# Side-chain substitutions in a minibinder against a protein tyrosine phosphatase

The target was a protein tyrosine phosphatase.

Target sequence: MTPTTVDAPKPKRLLFVCLGNICRSPAAHAVMEAMVAEAGLDDQIEVDSCGVGDWHVGQLPDSRMRRHGARRGYRVDHHARQFSAADFDRFDYIIVMDEGNYRAISAKARTQAQADRILRMSDYLDADCGYDSVPDPYYGGDRDFELALDLIEQGCRRLLNQLQRQL

Starting minibinder sequence: MSEIYEIKKKIFEILLEIVENYDETDKKAKRALLAAMFNGMRTFNDMVEENGLSGEDEFYKKIAPKAKENEKELLELMNQ

This is the structural model for those sequences.
């Protein structure tokens, strides 16, 4: 793979979204970046994350998610930012963690083309895993954080495999 | 747990009480109070985690359902 200048295809840009950008979406951000790097795809896939809400803007991820992520070898360190309508033009895929995220982001879409960029992480989970969302671990304990990471790893792996077939 | 931990528990309880009794006619102010409450909870969670007490704190178990209910309201205010 040799990147070129003006005429090269732009990298695919992925935006992970959860409520506050402190648990699920920064974890997905770190997990996908790690998988992209492992696959040698840094020049072809770019990753960011954000939140529906604004009350954690500027903060590091939740210390529990940072601990659980670090135990798996991830640096979960993206500082929280809020989703904006400009993100529809900046990202090719906007991946939401649950139905509440989906509704909030869909309400901000002004065109069908924008709405079509919104993907559910659950669509990339195994059909038999028993989950239709990545549950918010914020109000839970260690098991909830481990579950979120398990689902995020599964969803990110399958999304990446899909993107690799397109490259 | 430290004296600071007990002080932060009291601060969070006051914030929650203010939120629960706030006049809903000023949606911008209500939104700001809810954000302050969640940032207070974040600070508390970080202190508990840093002291190795994550997961089983009895105060956390007591307040989590109330905080989750208030999160639903904050989402509704954002969608208006």
């Amino acid at each position: 793979m040799t990147p070129t200048t003006v005429d090269a295809p732009k990298p695919k840009r992925l935006l992970f979204v959860c409520l506050g950008n402190i648990c699920r979406s920064p974890a997905a951000h770190a997990v996908m970046e790690a998988m992209v790097a492992e696959a040698g795809l840094d020049d072809q896939i770019e990753v960011d994350s954000c939140g529906v809400g604004d009350w954690h803007v500027g903060q590091l991820p939740d210390s529990r998610m940072r601990r659980h992520g670090a135990r798996r070898g991830y640096r979960v360190d993206h500082h929280a930012r809020q989703f904006s309508a400009a993100d529809f033009d900046r990202f090719d895929y906007i991946i939401v963690m649950d139905e509440g995220n989906y509704r909030a982001i869909s309400a901000k879409a002004r065109t069908q083309a924008q709405a079509d960029r919104i993907l559910r992480m659950s669509d990339y989970l195994d059909a038999d895993c028993g989950y239709d969302s990545v549950p918010d671990p914020y109000y839970g304990g260690d098991r909830d954080f481990e579950l979120a990471l398990d689902l995020i790893e599964q969803g990110c792996r399958r999304l990446l495999n899909q993107l690799q077939r397109q490259l | 747990m430290s004296e600071i931990y007990e002080i932060k528990k009291k601060i969070f309880e006051i914030l929650l009480e203010i939120v629960e009794n706030y006049d809903e006619t000023d949606k911008k102010a209500k939104r700001a109070l809810l954000a302050a409450m969640f940032n207070g909870m974040r600070t508390f969670n970080d202190m508990v985690e840093e002291n190795g007490l994550s997961g089983e704190d009895e105060f956390y178990k007591k307040i989590a359902p109330k905080a989750k209910e208030n999160e639903k309201e904050l989402l509704e205010l954002m969608n208006q």

All structures and binding outcomes described here were predicted by computation, and none was measured.

## Trial 1: Arg42Tyr

Arg42Tyr, in the binder's second helix, was predicted to boost binding. The arginine had rested against the target's His56 and hydrogen bonded to Gln59 and the backbone of Leu60 and Pro61. Tyrosine kept the Leu60 bond and lay against Ile22, His56 and Gln59, while the binder's Asp46 gained a salt bridge to the target's Arg66. A ring tipped with a hydroxyl may suit this partly hydrophobic patch, offering both a broad face and a hydrogen bond. The substitution was carried forward.

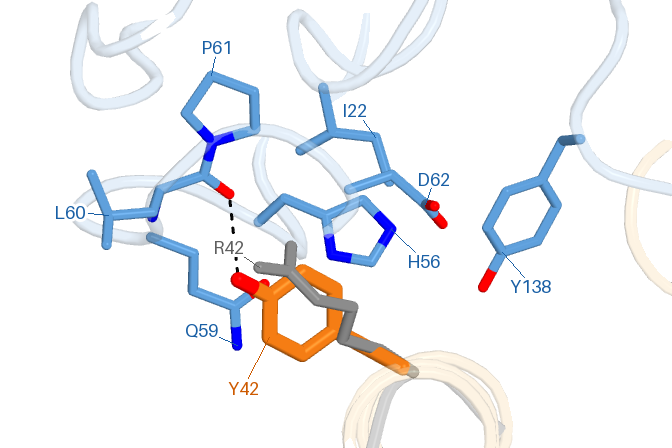
Arg42Tyr near the target's Ile22, His56, Gln59 and Leu60, with the old side chain in gray, the new one in orange and target residues in blue. The close-ups each come from a single predicted structure, whose polar contacts are dashed; the text follows the consensus of the predictions, so the two can differ.

## Trial 2: Asn39Asp and Tyr42Leu

Asn39Asp and Tyr42Leu together were expected to hurt binding, and both were dropped. The binder could no longer be placed reliably, so its new contacts were unknown. In helix 2, Asn39 had hydrogen bonded to the target's Gln59 and Trp55 backbone. Aspartate lacks the amide's hydrogen bond donor, and leucine lacks the hydroxyl with which Tyr42 could bond to the target's Leu60. Either could have been responsible.

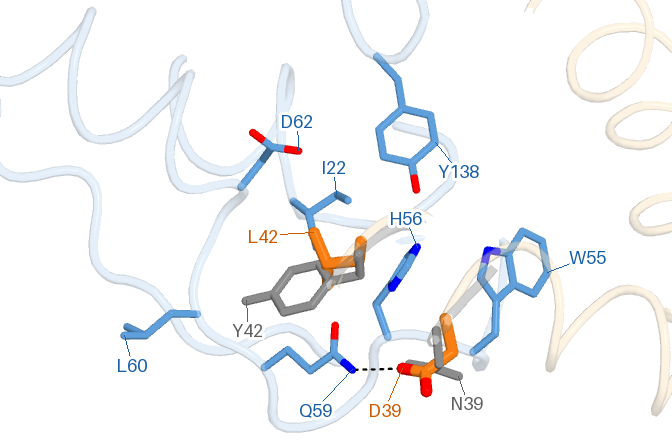
Tyr42Leu and Asn39Asp, with the target's Ile22, Trp55, His56, Gln59 and Leu60.

## Trial 3: Phe38Met

Phe38Met brought a predicted gain and joined the design. From helix 2, phenylalanine had touched the target's Trp55 and Tyr139, whereas methionine touched only Trp55. Elsewhere, the backbone of the binder's Ala67 gained a hydrogen bond to Tyr139, and its Met78 lost contact with Trp55. A slimmer, more flexible hydrophobic side chain may have let the binder settle more comfortably around these aromatic rings.

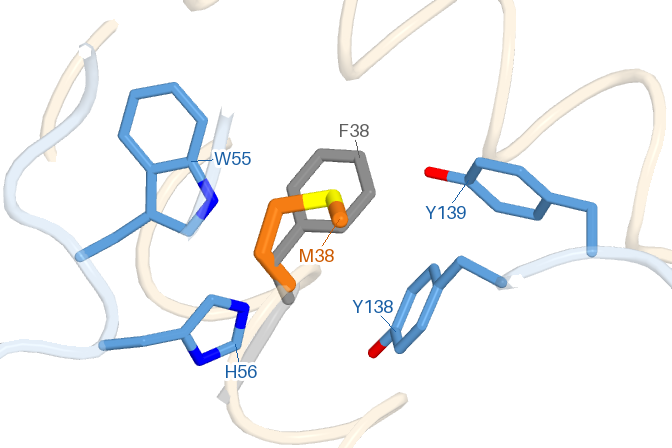
Phe38Met beside the target's Trp55, Tyr138 and Tyr139.

## Trial 4: Asn45Asp and Leu75Phe

Combining Asn45Asp with Leu75Phe was predicted to diminish binding sharply, and neither was kept. Asn45 in helix 2 had lain against the target's Arg64, and Leu75 in helix 3 against its Leu19. The altered binder had no trustworthy position on the target. Aspartate might seem a natural partner for arginine, but the target's Asp62 was also nearby, and phenylalanine may have been too bulky beside Leu19. The trial could not separate these possibilities.

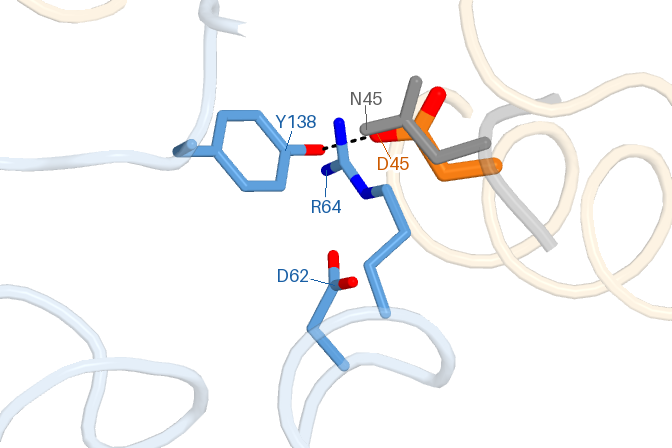
Asn45Asp with the target's Asp62, Arg64 and Tyr138.

## Trial 5: Ala67Asn

Ala67Asn left predicted binding about the same and was not adopted. Both versions of this helix 3 residue touched the target's Tyr139 and hydrogen bonded to it through the backbone, an interaction that needs no particular side chain. The added amide found no new partner, and the binder's Met41 lost its contact with Tyr139.

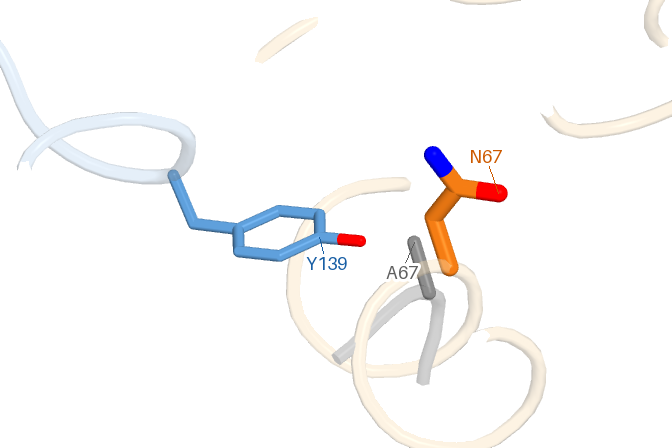
Ala67Asn next to the target's Tyr139.

## Trial 6: Leu74Val

With Leu74Val came a large predicted loss, so leucine stayed. It had reached from helix 3 to the target's Trp55, and with valine the arrangement of the complex became uncertain. Valine is also hydrophobic, but it is shorter and branches close to the backbone, which makes it less favorable in helices. Lost reach toward the tryptophan, a less stable helix, or both could explain the result.

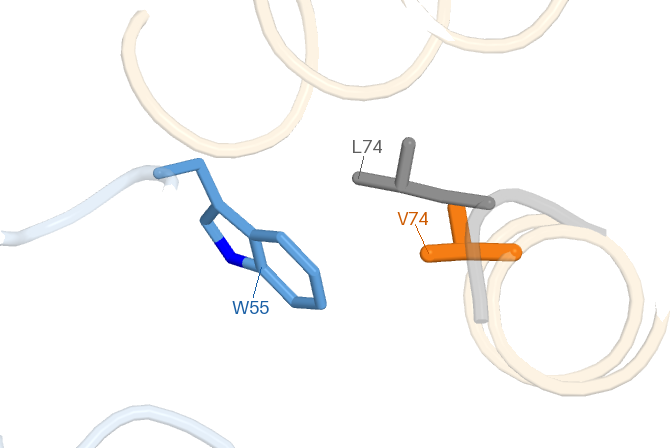
Leu74Val alongside the target's Trp55.

## Trial 7: Ser54Leu

Ser54Leu, in the loop between the binder's second and third helices, was expected to hurt and was set aside. Leucine touched the target's Arg64 just as serine had, but the binder's Asn45 lost its own contact with that arginine. A larger, greasy side chain may have been a poor match for these charged surroundings, or may have disturbed the loop.

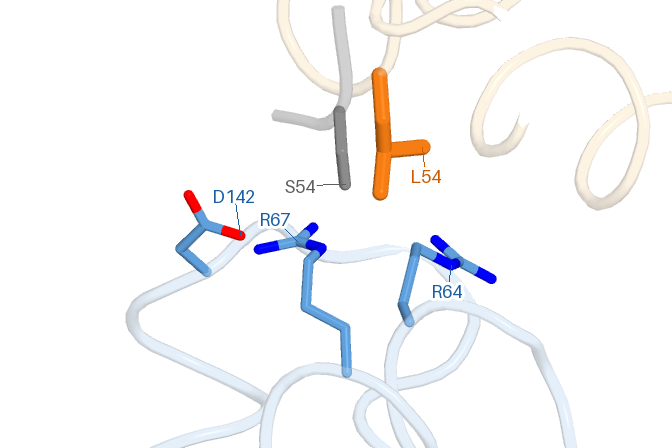
Ser54Leu near the target's Arg64, Arg67 and Asp142.

## Trial 8: Asn39Gln and Asp46Glu

Asn39Gln and Asp46Glu were together predicted to boost binding, and both were carried forward. Each lengthened a helix 2 side chain by one carbon while preserving its chemistry. Gln39 retained the hydrogen bonds to the target's Gln59 and Trp55 backbone. Glu46 kept the salt bridge to the target's Arg66 but gave up a hydrogen bond to Ser63. The contacts alone did not explain the gain, though longer side chains might reach the same partners with less strain.

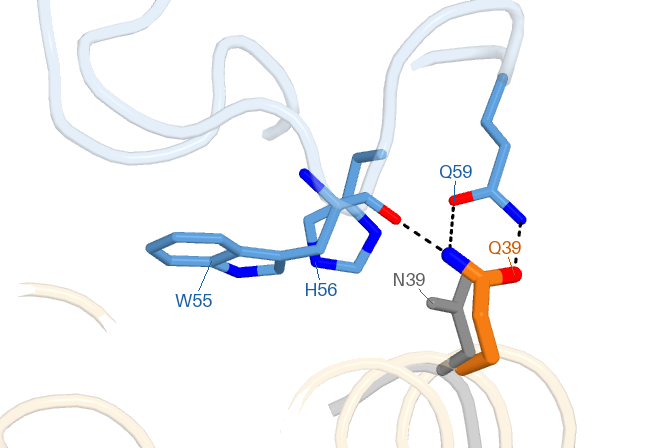
Asn39Gln with the target's Trp55, His56 and Gln59.

## Trial 9: Glu49Trp and Leu75Met

The pairing of Glu49Trp and Leu75Met gave a predicted loss and was discarded. In helix 2, Glu49 had touched the target's Ser63, Arg64 and Arg67, forming a salt bridge with the last. Tryptophan touched only Arg64. Met75 kept leucine's contact with the target's Leu19 but lost the one with Trp55, which the binder's Met78 regained. The binder's Tyr60 and Ala64 also stopped packing against the target's Tyr139, and its Ser54 left Arg64. The missing salt bridge was one plausible cause among several.

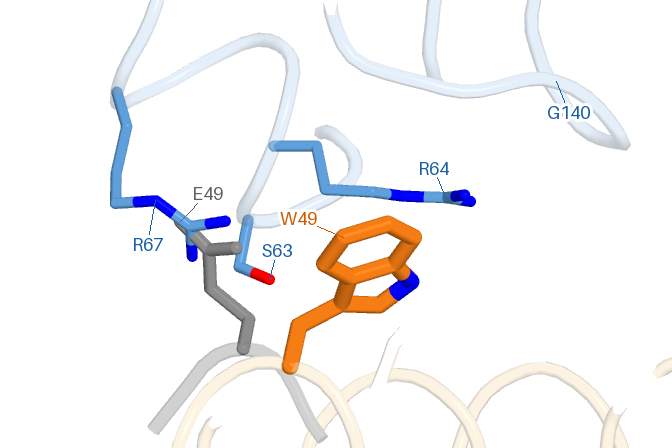
Glu49Trp among the target's Ser63, Arg64 and Arg67.

## Trial 10: Glu49Gln

Glu49Gln was predicted to diminish binding, so glutamate remained. Glutamine has nearly the same shape without the charge, and it replaced the salt bridge to the target's Arg67 with a hydrogen bond. The binder's Glu46 gained hydrogen bonds to the target's Ser63, but its Gln39 lost the bond to Gln59 and its Ser54 lost touch with Arg64. This lone substitution suggested that negative charge mattered beside the target's arginine-rich helix.

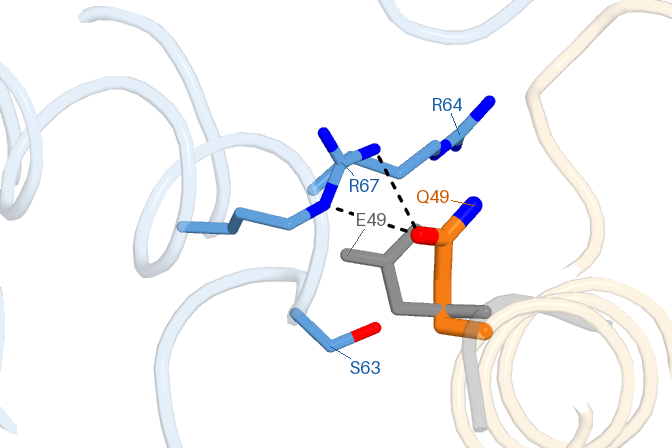
Glu49Gln facing the target's Ser63, Arg64 and Arg67.

## Trial 11: Ile18Glu and Glu71Gln

Ile18Glu and Glu71Gln made little difference to predicted binding and were not kept at this point. Position 18, in helix 1, had no lasting target contact in either form. In helix 3, Gln71 preserved glutamate's contacts with the target's Leu19 and Tyr139, including the hydrogen bond to Tyr139, and removed a negative charge near the target's Asp136. Any relief from repulsion may have been offset, since the binder's Ala67 lost its backbone bond to Tyr139.

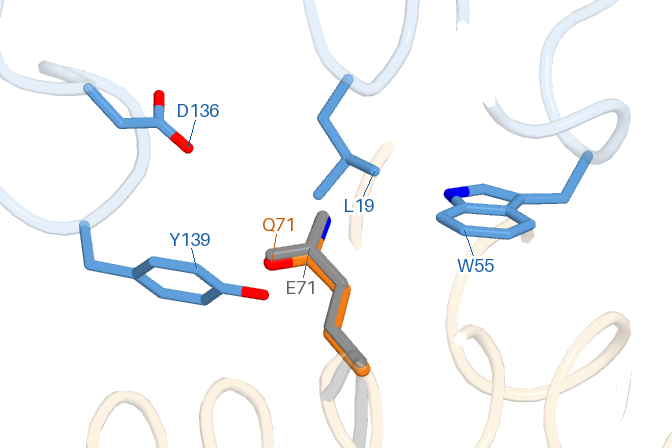
Glu71Gln with the target's Leu19, Asp136 and Tyr139.

## Trial 12: Lys30Ala

For Lys30Ala, the prediction was essentially unchanged, and lysine was retained. Neither residue at this helix 2 position engaged the target consistently. Contacts shifted elsewhere: for example, the binder's Leu34 met the target's Trp55 as Leu74 left it, and backbone hydrogen bonds around the target's Tyr138 and Tyr139 were rearranged. These exchanges apparently balanced out.

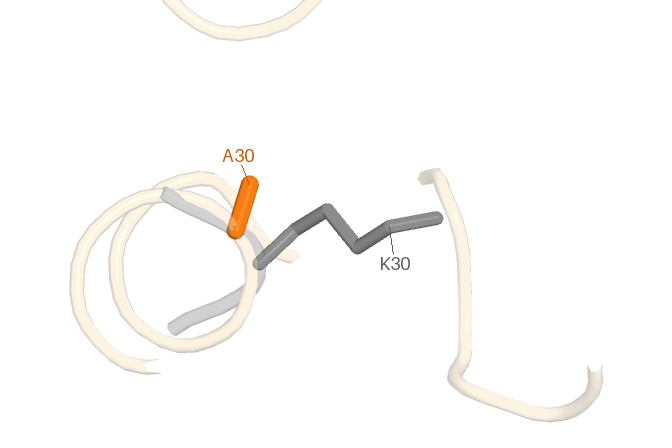
Lys30Ala, with the old binder laid onto the new pose and no target residue close enough to draw.

## Trial 13: Glu49Asp and Asn70Tyr

Glu49Asp together with Asn70Tyr was expected to help, and both entered the design. Asp49 kept the salt bridge to the target's Arg67 and the contact with Arg64, and it made a hydrogen bond to Ser63, which glutamate had only touched. Position 70, in helix 3, made no persistent target contact before or after. The shorter acid may have fitted this site better, although an indirect contribution from the tyrosine could not be excluded.

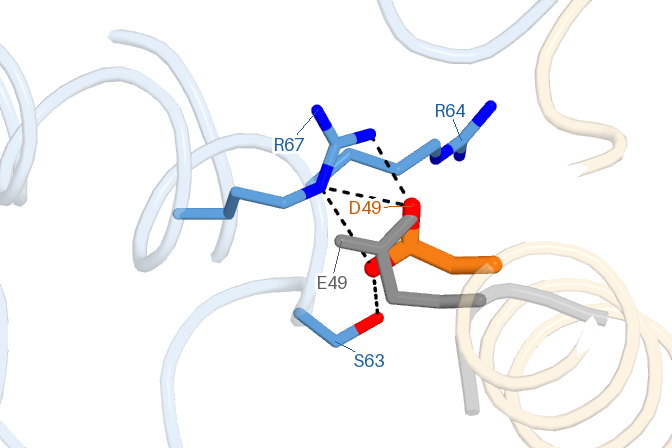
Glu49Asp beside the target's Ser63, Arg64 and Arg67.

## Trial 14: Ala35Lys and Thr43Glu

Ala35Lys and Thr43Glu, both in helix 2, were predicted to leave binding much as it was, and neither was adopted. Alanine had only grazed the target's Trp55, while lysine lay against it and formed a salt bridge with the target's Asp54. Position 43 stayed out of regular contact. The new bridge may have added little because the binder's Arg31 already paired with Asp54, or because holding a flexible lysine in place carries a cost.

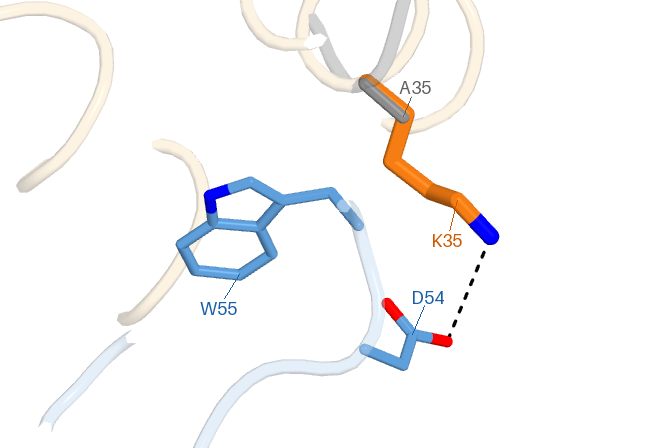
Ala35Lys near the target's Asp54 and Trp55.

## Trial 15: Met38Tyr, Asp49Tyr and Met78Leu

Met38Tyr, Asp49Tyr and Met78Leu together produced a steep predicted loss, and all were dropped. No dependable model of the complex emerged. Tyr38 put a rigid ring where methionine had met the target's Trp55, and Tyr49 removed the acid that paired with its Arg67. In helix 3, Leu78 shortened a side chain that had reached the target's Val52 and Gly53. The tyrosines ran against earlier hints at positions 38 and 49, but no single substitution could be blamed.

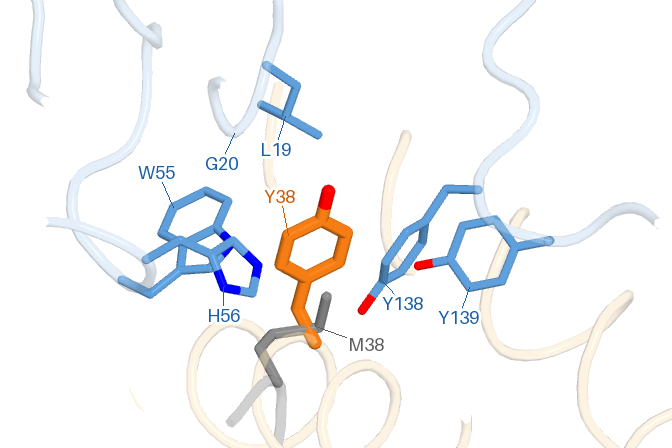
Met38Tyr with the target's Leu19, Trp55, His56, Tyr138 and Tyr139.

## Trial 16: Ile18Glu, Met47Ala and Glu71Gln

Ile18Glu, Met47Ala and Glu71Gln were jointly predicted to boost binding, and all were carried forward. Neither position 18 nor position 47, in helix 2, had a sustained target contact before or after. Gln71 again kept its contacts with the target's Leu19 and Tyr139 while removing the like charge near Asp136. The binder's Gln39 gained a hydrogen bond to the target's His56.

Ile18Glu and Glu71Gln had made little difference in trial 11. The contrast could reflect Met47Ala, perhaps through the binder's internal packing, or the presence of Asp49 and Tyr70 in the best design so far.

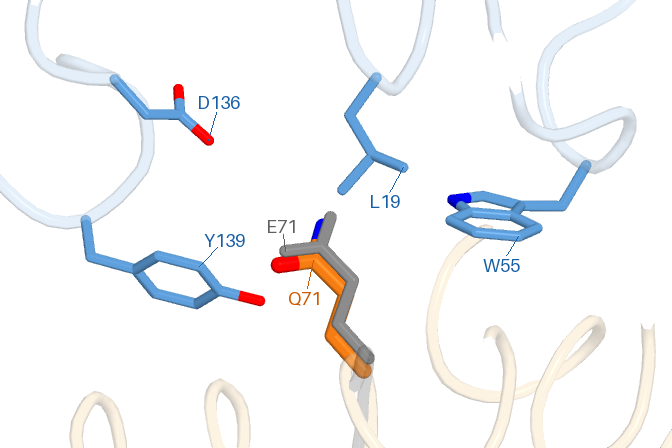
Glu71Gln among the target's Leu19, Trp55, Asp136 and Tyr139.

## Trial 17: Leu16Tyr

Leu16Tyr was expected neither to help nor to hurt appreciably, and it was left out. Neither side chain at this helix 1 position held a contact with the target, so the new ring presumably had little to offer. The binder's Gln39 lost its hydrogen bond to the target's His56, with no evident cost.

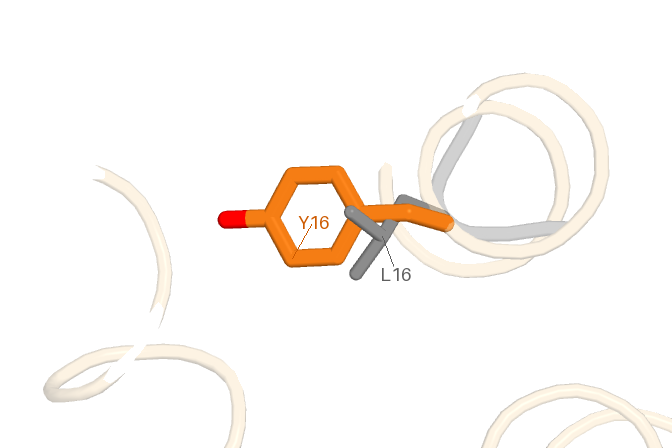
Leu16Tyr, with no target residue near enough to be shown.

## Trial 18: Gly40Lys

Gly40Lys yielded no clear predicted gain or loss, and glycine stayed. Lysine generally favors a helix more than glycine does, but neither made a stable target contact from this spot in helix 2. The neighboring Gln39 lost its hydrogen bonds to the target's His56 and Gln59, suggesting that these were not individually decisive.

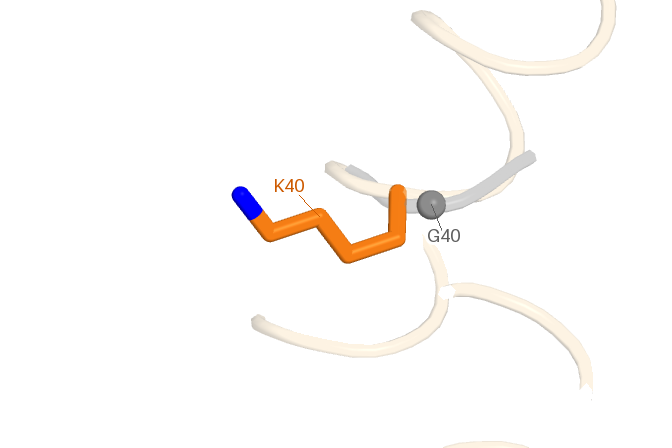
Gly40Lys, with no target residue within drawing range.

## The final design

The best design overall came from trial 16. It carried Ile18Glu, Phe38Met, Asn39Gln, Arg42Tyr, Asp46Glu, Met47Ala, Glu49Asp, Asn70Tyr and Glu71Gln. It was predicted to bind far better than the starting design, with a confidently modelled interface.

Final minibinder sequence: MSEIYEIKKKIFEILLEEVENYDETDKKAKRALLAAMMQGMYTFNEAVDENGLSGEDEFYKKIAPKAKEYQKELLELMNQ

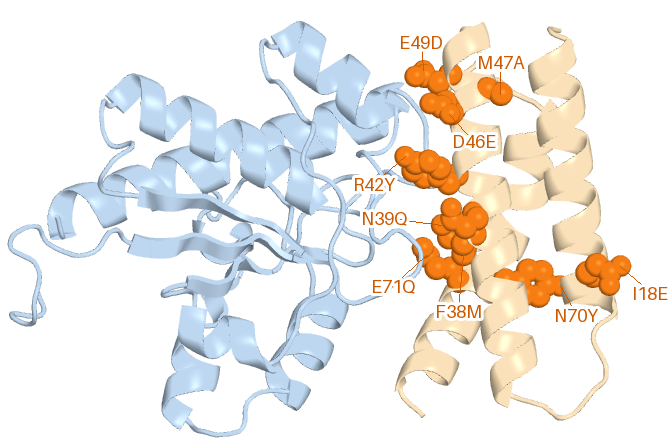
The whole final complex, with the target in pale blue, the binder in pale orange and side chains that differ from the start as orange spheres.

## What this target wants from a binder

The predictions favored an interface carried by the binder's second and third helices, with well-fitted hydrophobic side chains around the target's Trp55 and Leu19. Methionine was preferred to phenylalanine at binder position 38, and leucine strongly to valine at 74. Leu75 and Met78 extended this surface, though they were only changed alongside other positions. The binder's Met41, Tyr60 and Lys68 lay against the target's Tyr138 and Tyr139 region but were never varied.

Along the target's loop from Trp55 to Leu60, the predictions favored tyrosine at binder position 42, with an amide at 39 supplying hydrogen bonds. Opposite the target's Arg66 and Arg67, the favored designs had acids at 46 and 49, with the clearest evidence for charge at 49. The binder's Arg31 paired with the target's Asp54, and a neutral Gln71 bonded to Tyr139 without placing a like charge near Asp136, although its benefit was never isolated.

The predictions argued against removing the charge at binder position 49, shortening Leu74 to valine, or replacing loop residue Ser54 with leucine. Combinations that put aromatic rings at 38, 49 or 75, or aspartate at 39 or 45, also fared poorly, with individual responsibility unresolved. Single substitutions away from the interface made little predicted difference.